# Reshaping a minibinder against an archaeal amino acid-binding protein

The target was an amino acid-binding protein from Archaea, or possibly one domain of it.

Target sequence: MIVNAELFVNDLPGQLIGSLEPISLVEGNILGVVHNRDKIIDRRICVNVTFEVDDKRLEKLKDLWQAKDIVISSLGSVHETYNMDYILIGDINAAYIDGLLKKINEATTLDEVSVKHSSKSIKTASHTSLISVKARYEDNLDKIDTILRRECKKANVTYIRGV

Starting minibinder: SAEEHIEELLDAFLNADFASEKIKRMARYAAKYALERAEKYGSFSKESAEKEFQEGVEKWRNQ

Predicted structure:
């Protein structure tokens, strides 16, 4: 998993490097470090680190940091996201889209969803909606695709993805 | 006809309030792709026309 930690480390020579050593000890992989000398609490300097680690080893990592007198201000997973845009065209309204979103939320988890509706086309007398999603896994998008293909076919709604 | 349906899809994209210029360029490309295939192979069903339009979208994205 990818994790971001905000640490407060004593402002002494070698302490920055010493704060990163526990990550290696738990077989973590450092992806990035940001050192902010302007953010000081109790003579400690802020260090933001992003790293990859096995979730089973995270408690040991916290113990190692605490043993080094490092203050953990925040510790949380950073999600890589998969983005997809879908366009639906047909005799649709907000209630229909709400029904689709409810079915999607029952089947899978999304990090973000947004919907934009467009006015009825004069030429075709149809409505167009854009559904934009961010999901944690490709499997989430596979489930959405299955639902949209099924429901749009039932309702004679055109479904275009990857916009 | 399939050609009329493809033109209706293009119109929906071009007239959507949310459509950026990027979306419009994609829709024009996808419509051209689908129309060329409809002309080459004769009448398509509505479902086939939608499939060809979707393939055009994927080709655009992979450029």
């Amino acid at each position: 998993m990818i994790v971001n930690a905000e640490l407060f480390v004593n402002d002494l020579p070698g302490q920055l490097i010493g704060s990163l050593e526990p990550i290696s000890l738990v077989e973590g992989n450092i992806l990035g470090v940001v050192h902010n000398r302007d953010k000081i609490i109790d003579r400690r300097i802020c260090v933001n680190v992003t790293f990859e680690v096995d979730d089973k080893r995270l408690e040991k990592l916290k113990d190692l940091w605490q043993a080094k007198d490092i203050v953990i201000s925040s510790l949380g997973s950073v999600h890589e996201t998969y983005n997809m845009d879908y366009i639906l065209i047909g005799d649709i309204n907000a209630a229909y889209i709400d029904g689709l979103l409810k079915k999607i939320n029952e089947a899978t988890t999304l990090d973000e969803v947004s919907v934009k509706h467009s006015s009825k086309s004069i030429k075709t007398a149809s409505h167009t909606s854009l559904i934009s999603v961010k999901a944690r896994y490709e499997d989430n998008l596979d489930k959405i695709d299955t639902i949209l293909r099924r429901e749009c076919k039932k309702a004679n709604v055109t479904y275009i993805r990857g916009v | 006809s399939a050609e009329e349906h493809i033109e209706e899809l293009l119109d929906a994209f071009l007239n959507a309030d949310f459509a950026s210029e990027k979306i419009k360029r994609m829709a024009r490309y996808a419509a051209k792709y689908a129309l060329e295939r409809a002309e080459k192979y004769g009448s398509f069903s509505k479902e086939s026309a939608e499939k060809e339009f979707q393939e055009g979208v994927e080709k655009w994205r992979n450029q």

Every structure and outcome here came from computer prediction, and no affinity was measured.

## 1. Gln54→Gly

We began in the binder's third helix, where Gln54 hydrogen-bonded to the backbone of target Arg161. The variant came out behind in the prediction and was dropped. With glycine, the binder could not be placed reliably. Glycine has no side chain to make that bond and tends to loosen helices, so either effect may have mattered.

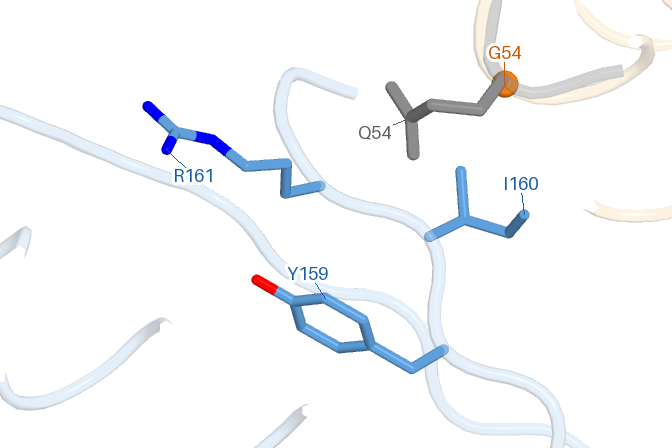
Gln54→Gly near target Tyr159, Ile160 and Arg161, with the old side chain gray, the new one orange and target residues blue. Here and below, any dashes link polar atoms that lie close in one sampled model; the discussion ignores those that don't recur across predictions.

## 2. Glu8→Asn + Glu50→Ser

Glu8, in the first helix, rested against target Thr124, while Glu50, in the third, lay against target Thr158 and hydrogen-bonded to it. The prediction came out about level, so the parent sequence stayed. Asn8 still reached Thr124, Ser50 only grazed target Thr158 and Ile160, and binder Ile23 lost target Val163. Apparently Glu50's hydrogen bond was dispensable here.

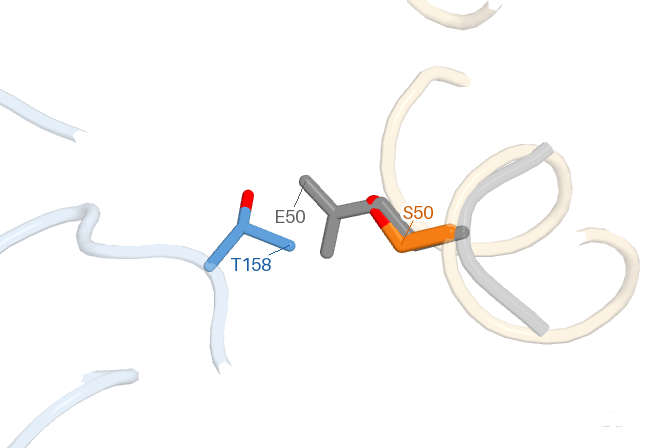
Glu50→Ser beside target Thr158.

## 3. Leu9→Ile + Trp60→Phe

Leu9, in the first helix, leaned on target Thr158; Trp60, in the third, had no lasting target contact. This pair came out ahead in the prediction and became the parent sequence. Ile9 kept Thr158, Phe60 stayed clear of the target, and binder Gln54 now also lay against target Arg161. The helices may have settled differently, but we could not credit either replacement alone.

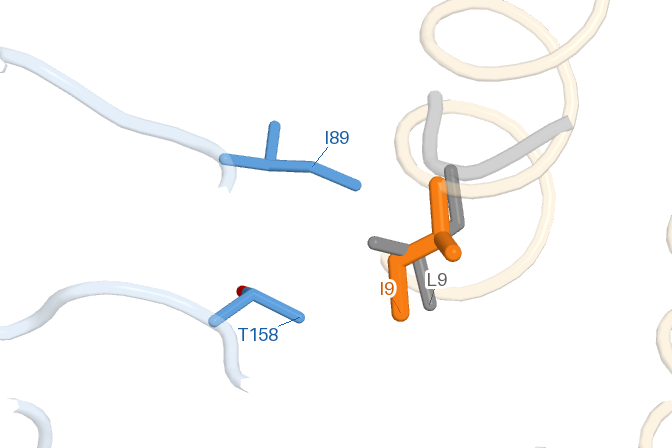
Leu9→Ile with target Ile89 and Thr158.

## 4. Ile9→Leu + Gln54→Asn

Ile9 touched target Thr158, and Gln54 both rested on target Arg161 and bonded to its backbone. The prediction put this variant far behind, and it was discarded. No dependable binding arrangement emerged. Leucine had served at position 9 before, so suspicion fell on asparagine, one carbon shorter than glutamine and perhaps unable to reach. The pairing left that unproven.

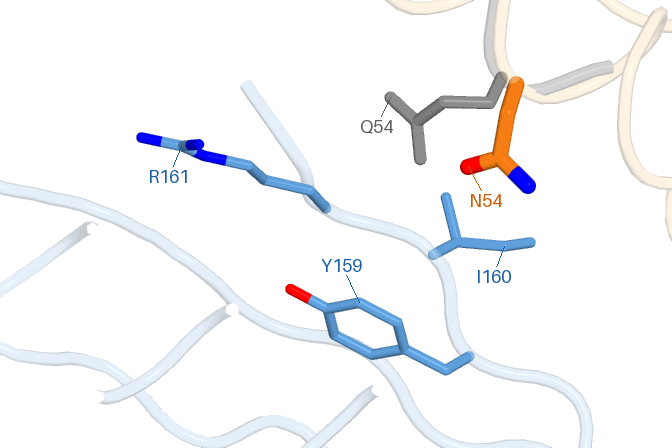
Gln54→Asn near target Tyr159, Ile160 and Arg161.

## 5. Phe13→Val

From the first helix, Phe13 spread across a hydrophobic patch of target Ile87, Ile89, Ile160 and Val163. Valine came out ahead in the prediction and was carried forward. It touched only Ile87, but binder Ala16 now met target Thr128. So fewer contacts at one position did not mean a poorer design: the bulky ring may have kept neighbouring residues from settling onto the target.

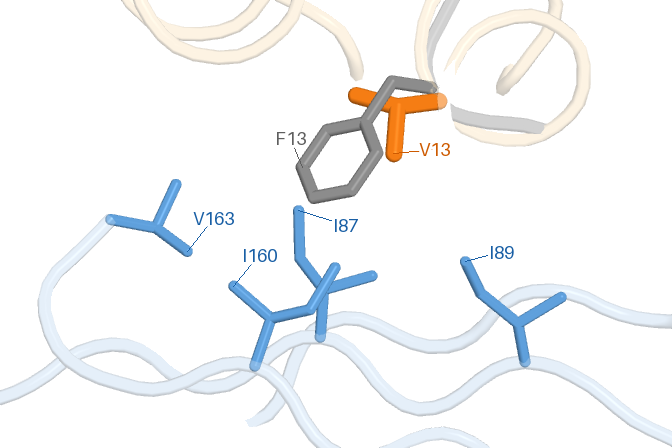
Phe13→Val among target Ile87, Ile89, Ile160 and Val163.

## 6. Val13→Met + Glu47→Gln

Val13 sat against target Ile87, and Glu47, in the third helix, brushed target Lys153. Neither variant nor parent sequence pulled ahead in the prediction, and we kept the parent. Met13 reached target Ile87 and Val163, while Gln47 held no contact. The patch seemed to accept a longer, flexible hydrophobic chain, with no net gain for the pair.

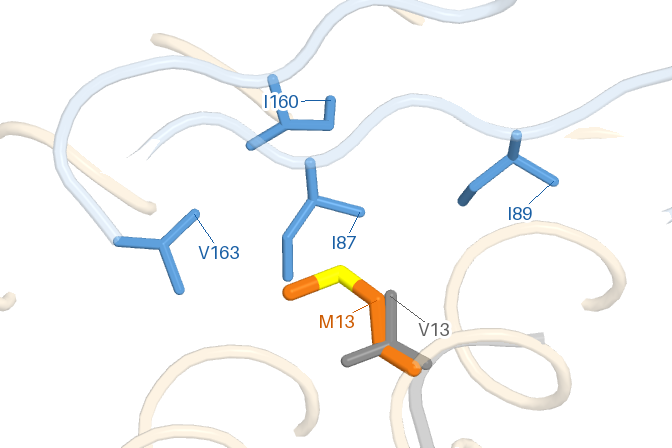
Val13→Met among target Ile87, Ile89, Ile160 and Val163.

## 7. Glu50→Ala + Arg61→Ala

In the third helix, Glu50 touched and hydrogen-bonded to target Thr158, and Arg61 lay against target Gly162. These replacements left the design behind in the prediction and were not kept. Neither alanine held on to the target, probably for lack of reach. The earlier tolerance of Ser50 pointed toward Arg61, though losing both contacts together may have been the problem.

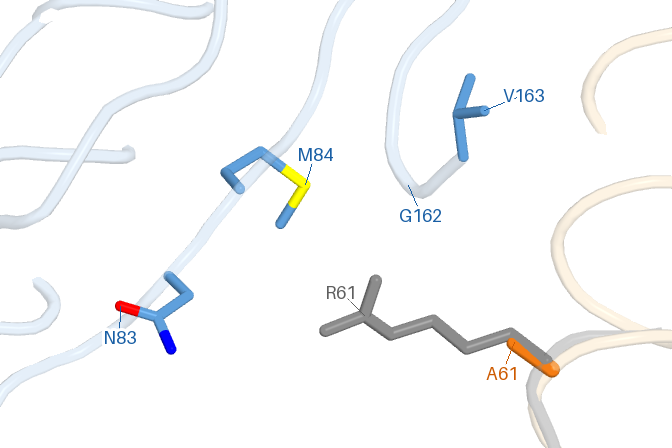
Arg61→Ala near target Asn83, Met84, Gly162 and Val163.

## 8. Ile9→Asn + Glu50→Asn

Both old residues touched target Thr158, with Glu50 adding a hydrogen bond. In the prediction the variant fell behind, leaving the parent sequence in place. Asn9 contacted target Ile89 and Thr158, but Asn50 hardly reached Thr158. Binder Glu47 gained a salt bridge with target Lys153, while binder Asp17 lost its hydrogen bonds to target Ser119. Those losses, or a polar amide against hydrophobic Ile89, could explain the result.

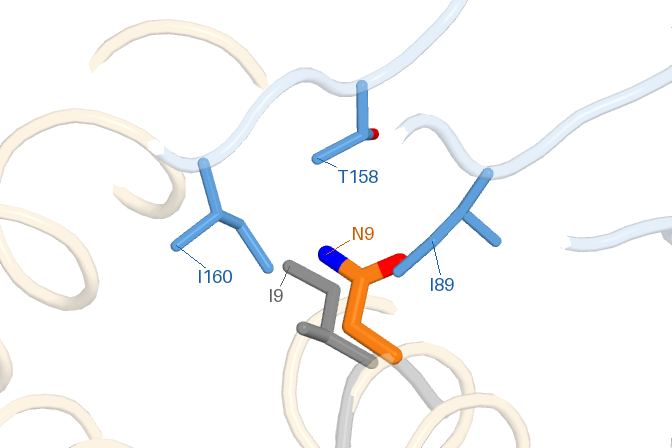
Ile9→Asn with target Ile89, Thr158 and Ile160.

## 9. Ser43→Val

Ser43 sat in a binder loop with no regular target contact. The prediction was essentially unchanged, and serine stayed. Valine made no contact either, so its extra hydrophobic surface presumably had nothing on the target to cover.

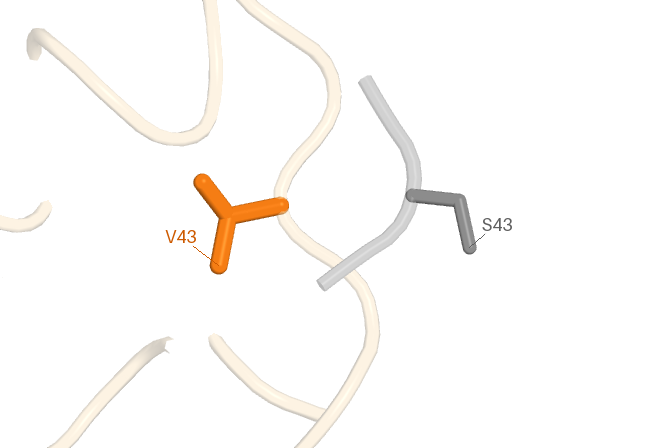
Ser43→Val, with no target residue close enough to be drawn.

## 10. Val13→Ile + Lys22→Arg

Val13 touched target Ile87, whereas Lys22, in the second helix, had no consistent partner on the target. Together the replacements came out ahead in the prediction, giving a new parent sequence. Ile13 covered target Ile87 and Ile89, and Arg22 hydrogen-bonded to the backbone of target Val163. Isoleucine's extra carbon plausibly filled space without phenylalanine's bulk, and arginine offered more reach and more hydrogen-bond donors than lysine. Either could have supplied the gain.

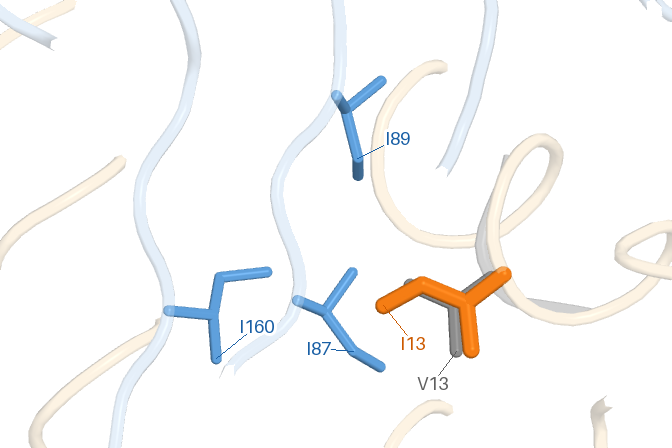
Val13→Ile with target Ile87, Ile89 and Ile160.

## 11. Ala12→Ser + Tyr29→Phe

Ala12, in the first helix, nestled against target Ile89; Tyr29, in the second, lay off the interface. The prediction came out roughly even, and neither replacement was adopted. Ser12 kept Ile89 and hydrogen-bonded to target Thr124, while Phe29 remained out of contact. The new bond may merely have repaid the cost of taking a hydroxyl out of water.

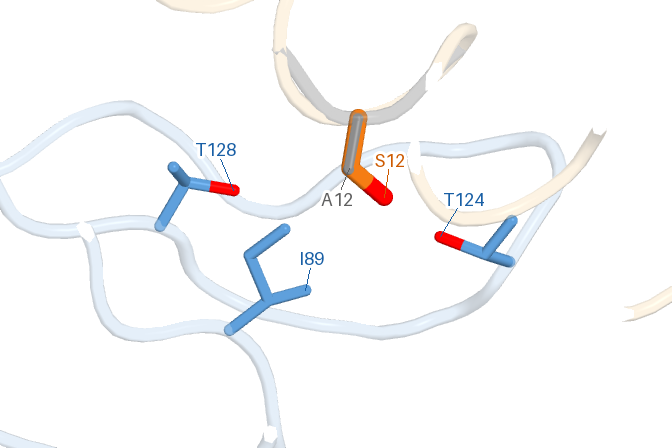
Ala12→Ser with target Ile89, Thr124 and Thr128.

## 12. Ala12→Ser + Lys59→Glu

Ala12 again started against target Ile89, and Lys59, in the third helix, had no stable target contact. This variant ran level with the parent sequence in the prediction and was set aside. Ser12 touched Ile89 without the Thr124 bond, and binder Asp17 lost its contact with the side of target Ser118 and its bond to the backbone of target Ser119. Glu59 met no target residue, which may be why the charge reversal seemed harmless.

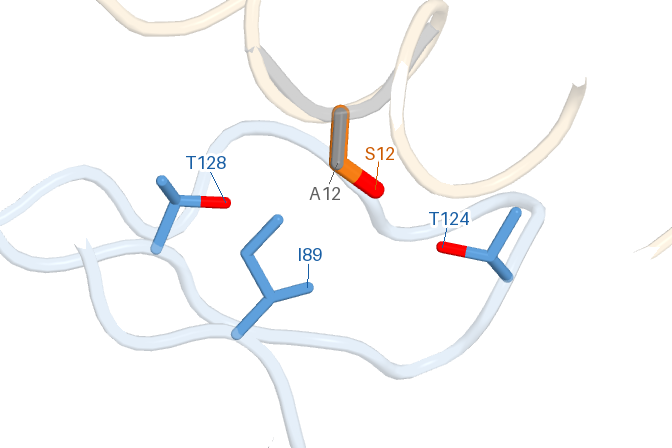
Ala12→Ser near target Ile89, Thr124 and Thr128.

## 13. Ala12→Ser + Glu52→Phe

Here the replacement of Ala12, next to target Ile89, came with one at Glu52, a third-helix residue off the interface. We saw no real movement in the prediction and retained the parent sequence. Ser12 touched Ile89 and bonded to target Thr124. Phe52 found no partner on the target, so its ring probably had little to contribute.

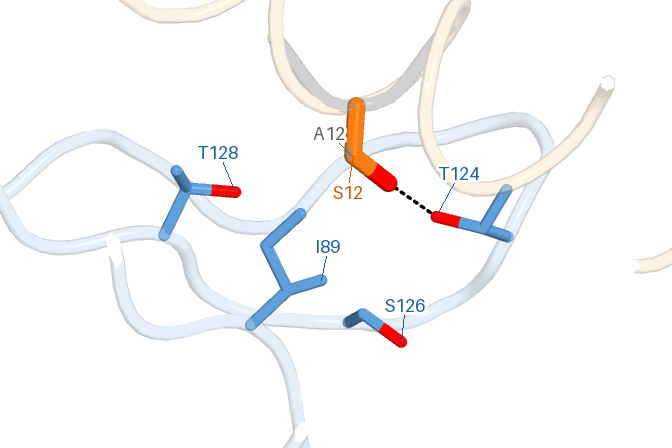
Ala12→Ser with target Ile89, Thr124, Ser126 and Thr128.

## 14. Asn15→Pro

Asn15, at the end of the first helix, made only glancing contact with target Ser118 and Ser121. Proline came out behind in the prediction and was rejected. It still skimmed Ser118, and the backbone of binder Ala12 gained a hydrogen bond to target Thr128. However, binder Ala16, Asp17 and Val57 no longer lay snugly against target Thr128, Ser118 and Ile160, respectively. Proline is rigid and lacks a backbone amide hydrogen, so it likely distorted the helix end and the following loop.

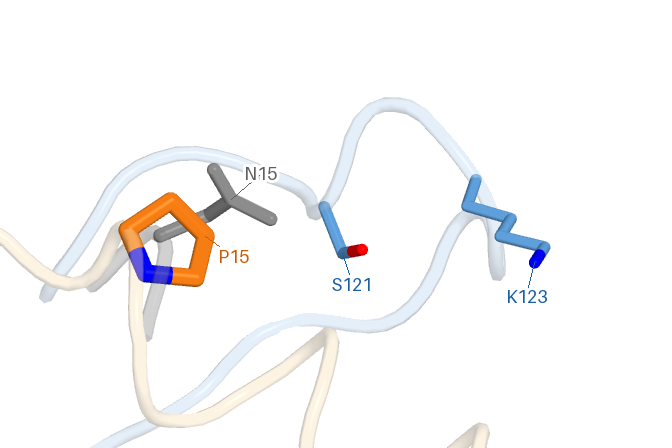
Asn15→Pro near target Ser121 and Lys123.

## 15. Phe18→Asn + Gln54→Lys

Phe18, in the loop after the first helix, lay across target Ile87, Lys116, Ser118, Thr128, Ser129 and Leu130. Gln54 touched target Arg161 and bonded to its backbone. The variant landed far behind in the prediction and was abandoned.

The binder had shifted. Asn18 hydrogen-bonded to target Ser114, Leu130 and Ser132, and Lys54 rested on target Thr158 and Ile160. Binder Ala12, Ala16 and Ser20 found new partners, but binder Ile9 left Thr158, and Ala12 and Ile13 left target Ile89. The new polar bonds apparently could not replace the ring's broad hydrophobic footing, although losing Gln54 may have contributed too.

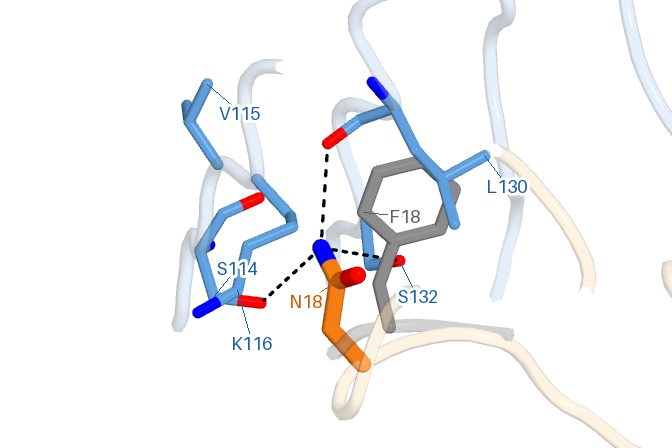
Phe18→Asn near target Ser114, Lys116, Leu130 and Ser132, with the old binder laid onto the new pose.

## 16. Glu8→Asn + Ala12→Ser

In the first helix, Glu8 now just skirted target Thr124, and Ala12 touched target Ile89. The prediction amounted to a tie, so the parent sequence stood. Asn8 sat more firmly against Thr124, and Ser12 bonded to that threonine while keeping Ile89. Extra contact with this target loop seemed to be worth little.

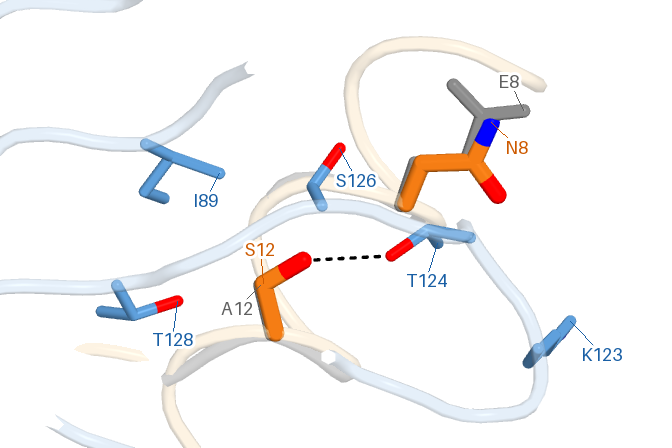
Ala12→Ser + Glu8→Asn with target Ile89, Lys123, Thr124, Ser126 and Thr128.

## 17. Ala12→Ser

This variant replaced only Ala12, the neighbour of target Ile89. It came out neither ahead nor behind in the prediction, and alanine remained. Ser12 kept Ile89 but made no bond to target Thr124, and binder Asp17 lost its bond to the backbone of target Ser119. Serine seemed small enough to fit, but its hydrogen bond came and went between variants without any evident benefit.

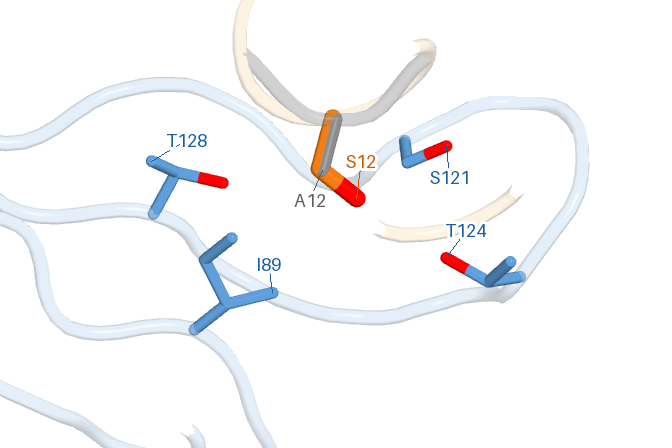
Ala12→Ser with target Ile89, Ser121, Thr124 and Thr128.

## The resulting design

The best design was variant 10, which differed from the start by Leu9→Ile + Phe13→Ile + Lys22→Arg + Trp60→Phe. It came out far ahead of the starting binder in the prediction, with a confidently modelled interface.

Final sequence: SAEEHIEEILDAILNADFASERIKRMARYAAKYALERAEKYGSFSKESAEKEFQEGVEKFRNQ

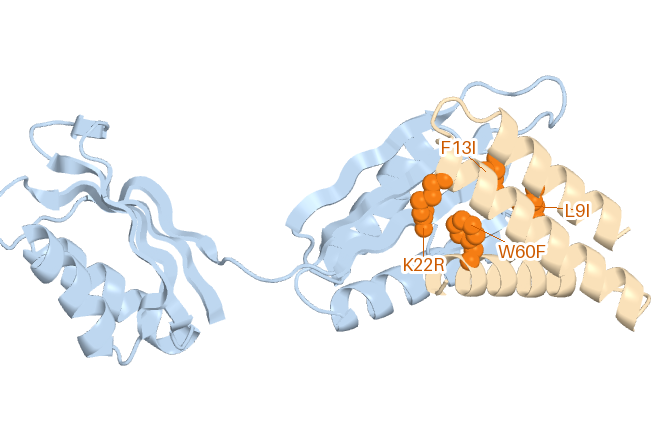
The final complex, with the target pale blue, the binder pale orange and side chains that differ from the start as orange spheres.

## What this target wanted from a binder

The predictions favored compact hydrophobic side chains on the target's strands: binder Ile9 against target Thr158, alanine or serine at 12 against target Ile89, and an aliphatic residue at 13 against target Ile87. Valine there beat phenylalanine, and isoleucine was part of the best design. An aromatic ring belonged instead at binder position 18, covering target Ile87, Leu130 and their neighbours, while binder Asp17 held target Ser118 and Ser119.

Along the target's C-terminal stretch, the predictions favored long polar side chains: binder Gln54 bonding to the backbone of target Arg161, with support from binder Arg22 at target Val163, Arg61 at target Gly162 and, less critically, Glu50 at target Thr158. Binder Ile23, Met26, Phe53 and Val57 supplied hydrophobic cover for target Val163 and Ile160, though they were never varied.

Every variant that replaced Gln54 came out behind, as did proline at 15. Asparagine at 9 or 18 and alanine at 61 also looked best avoided, although each was seen only alongside another replacement. Extra contacts with target Thr124 brought no predicted gain, and changes away from the interface mostly made little difference.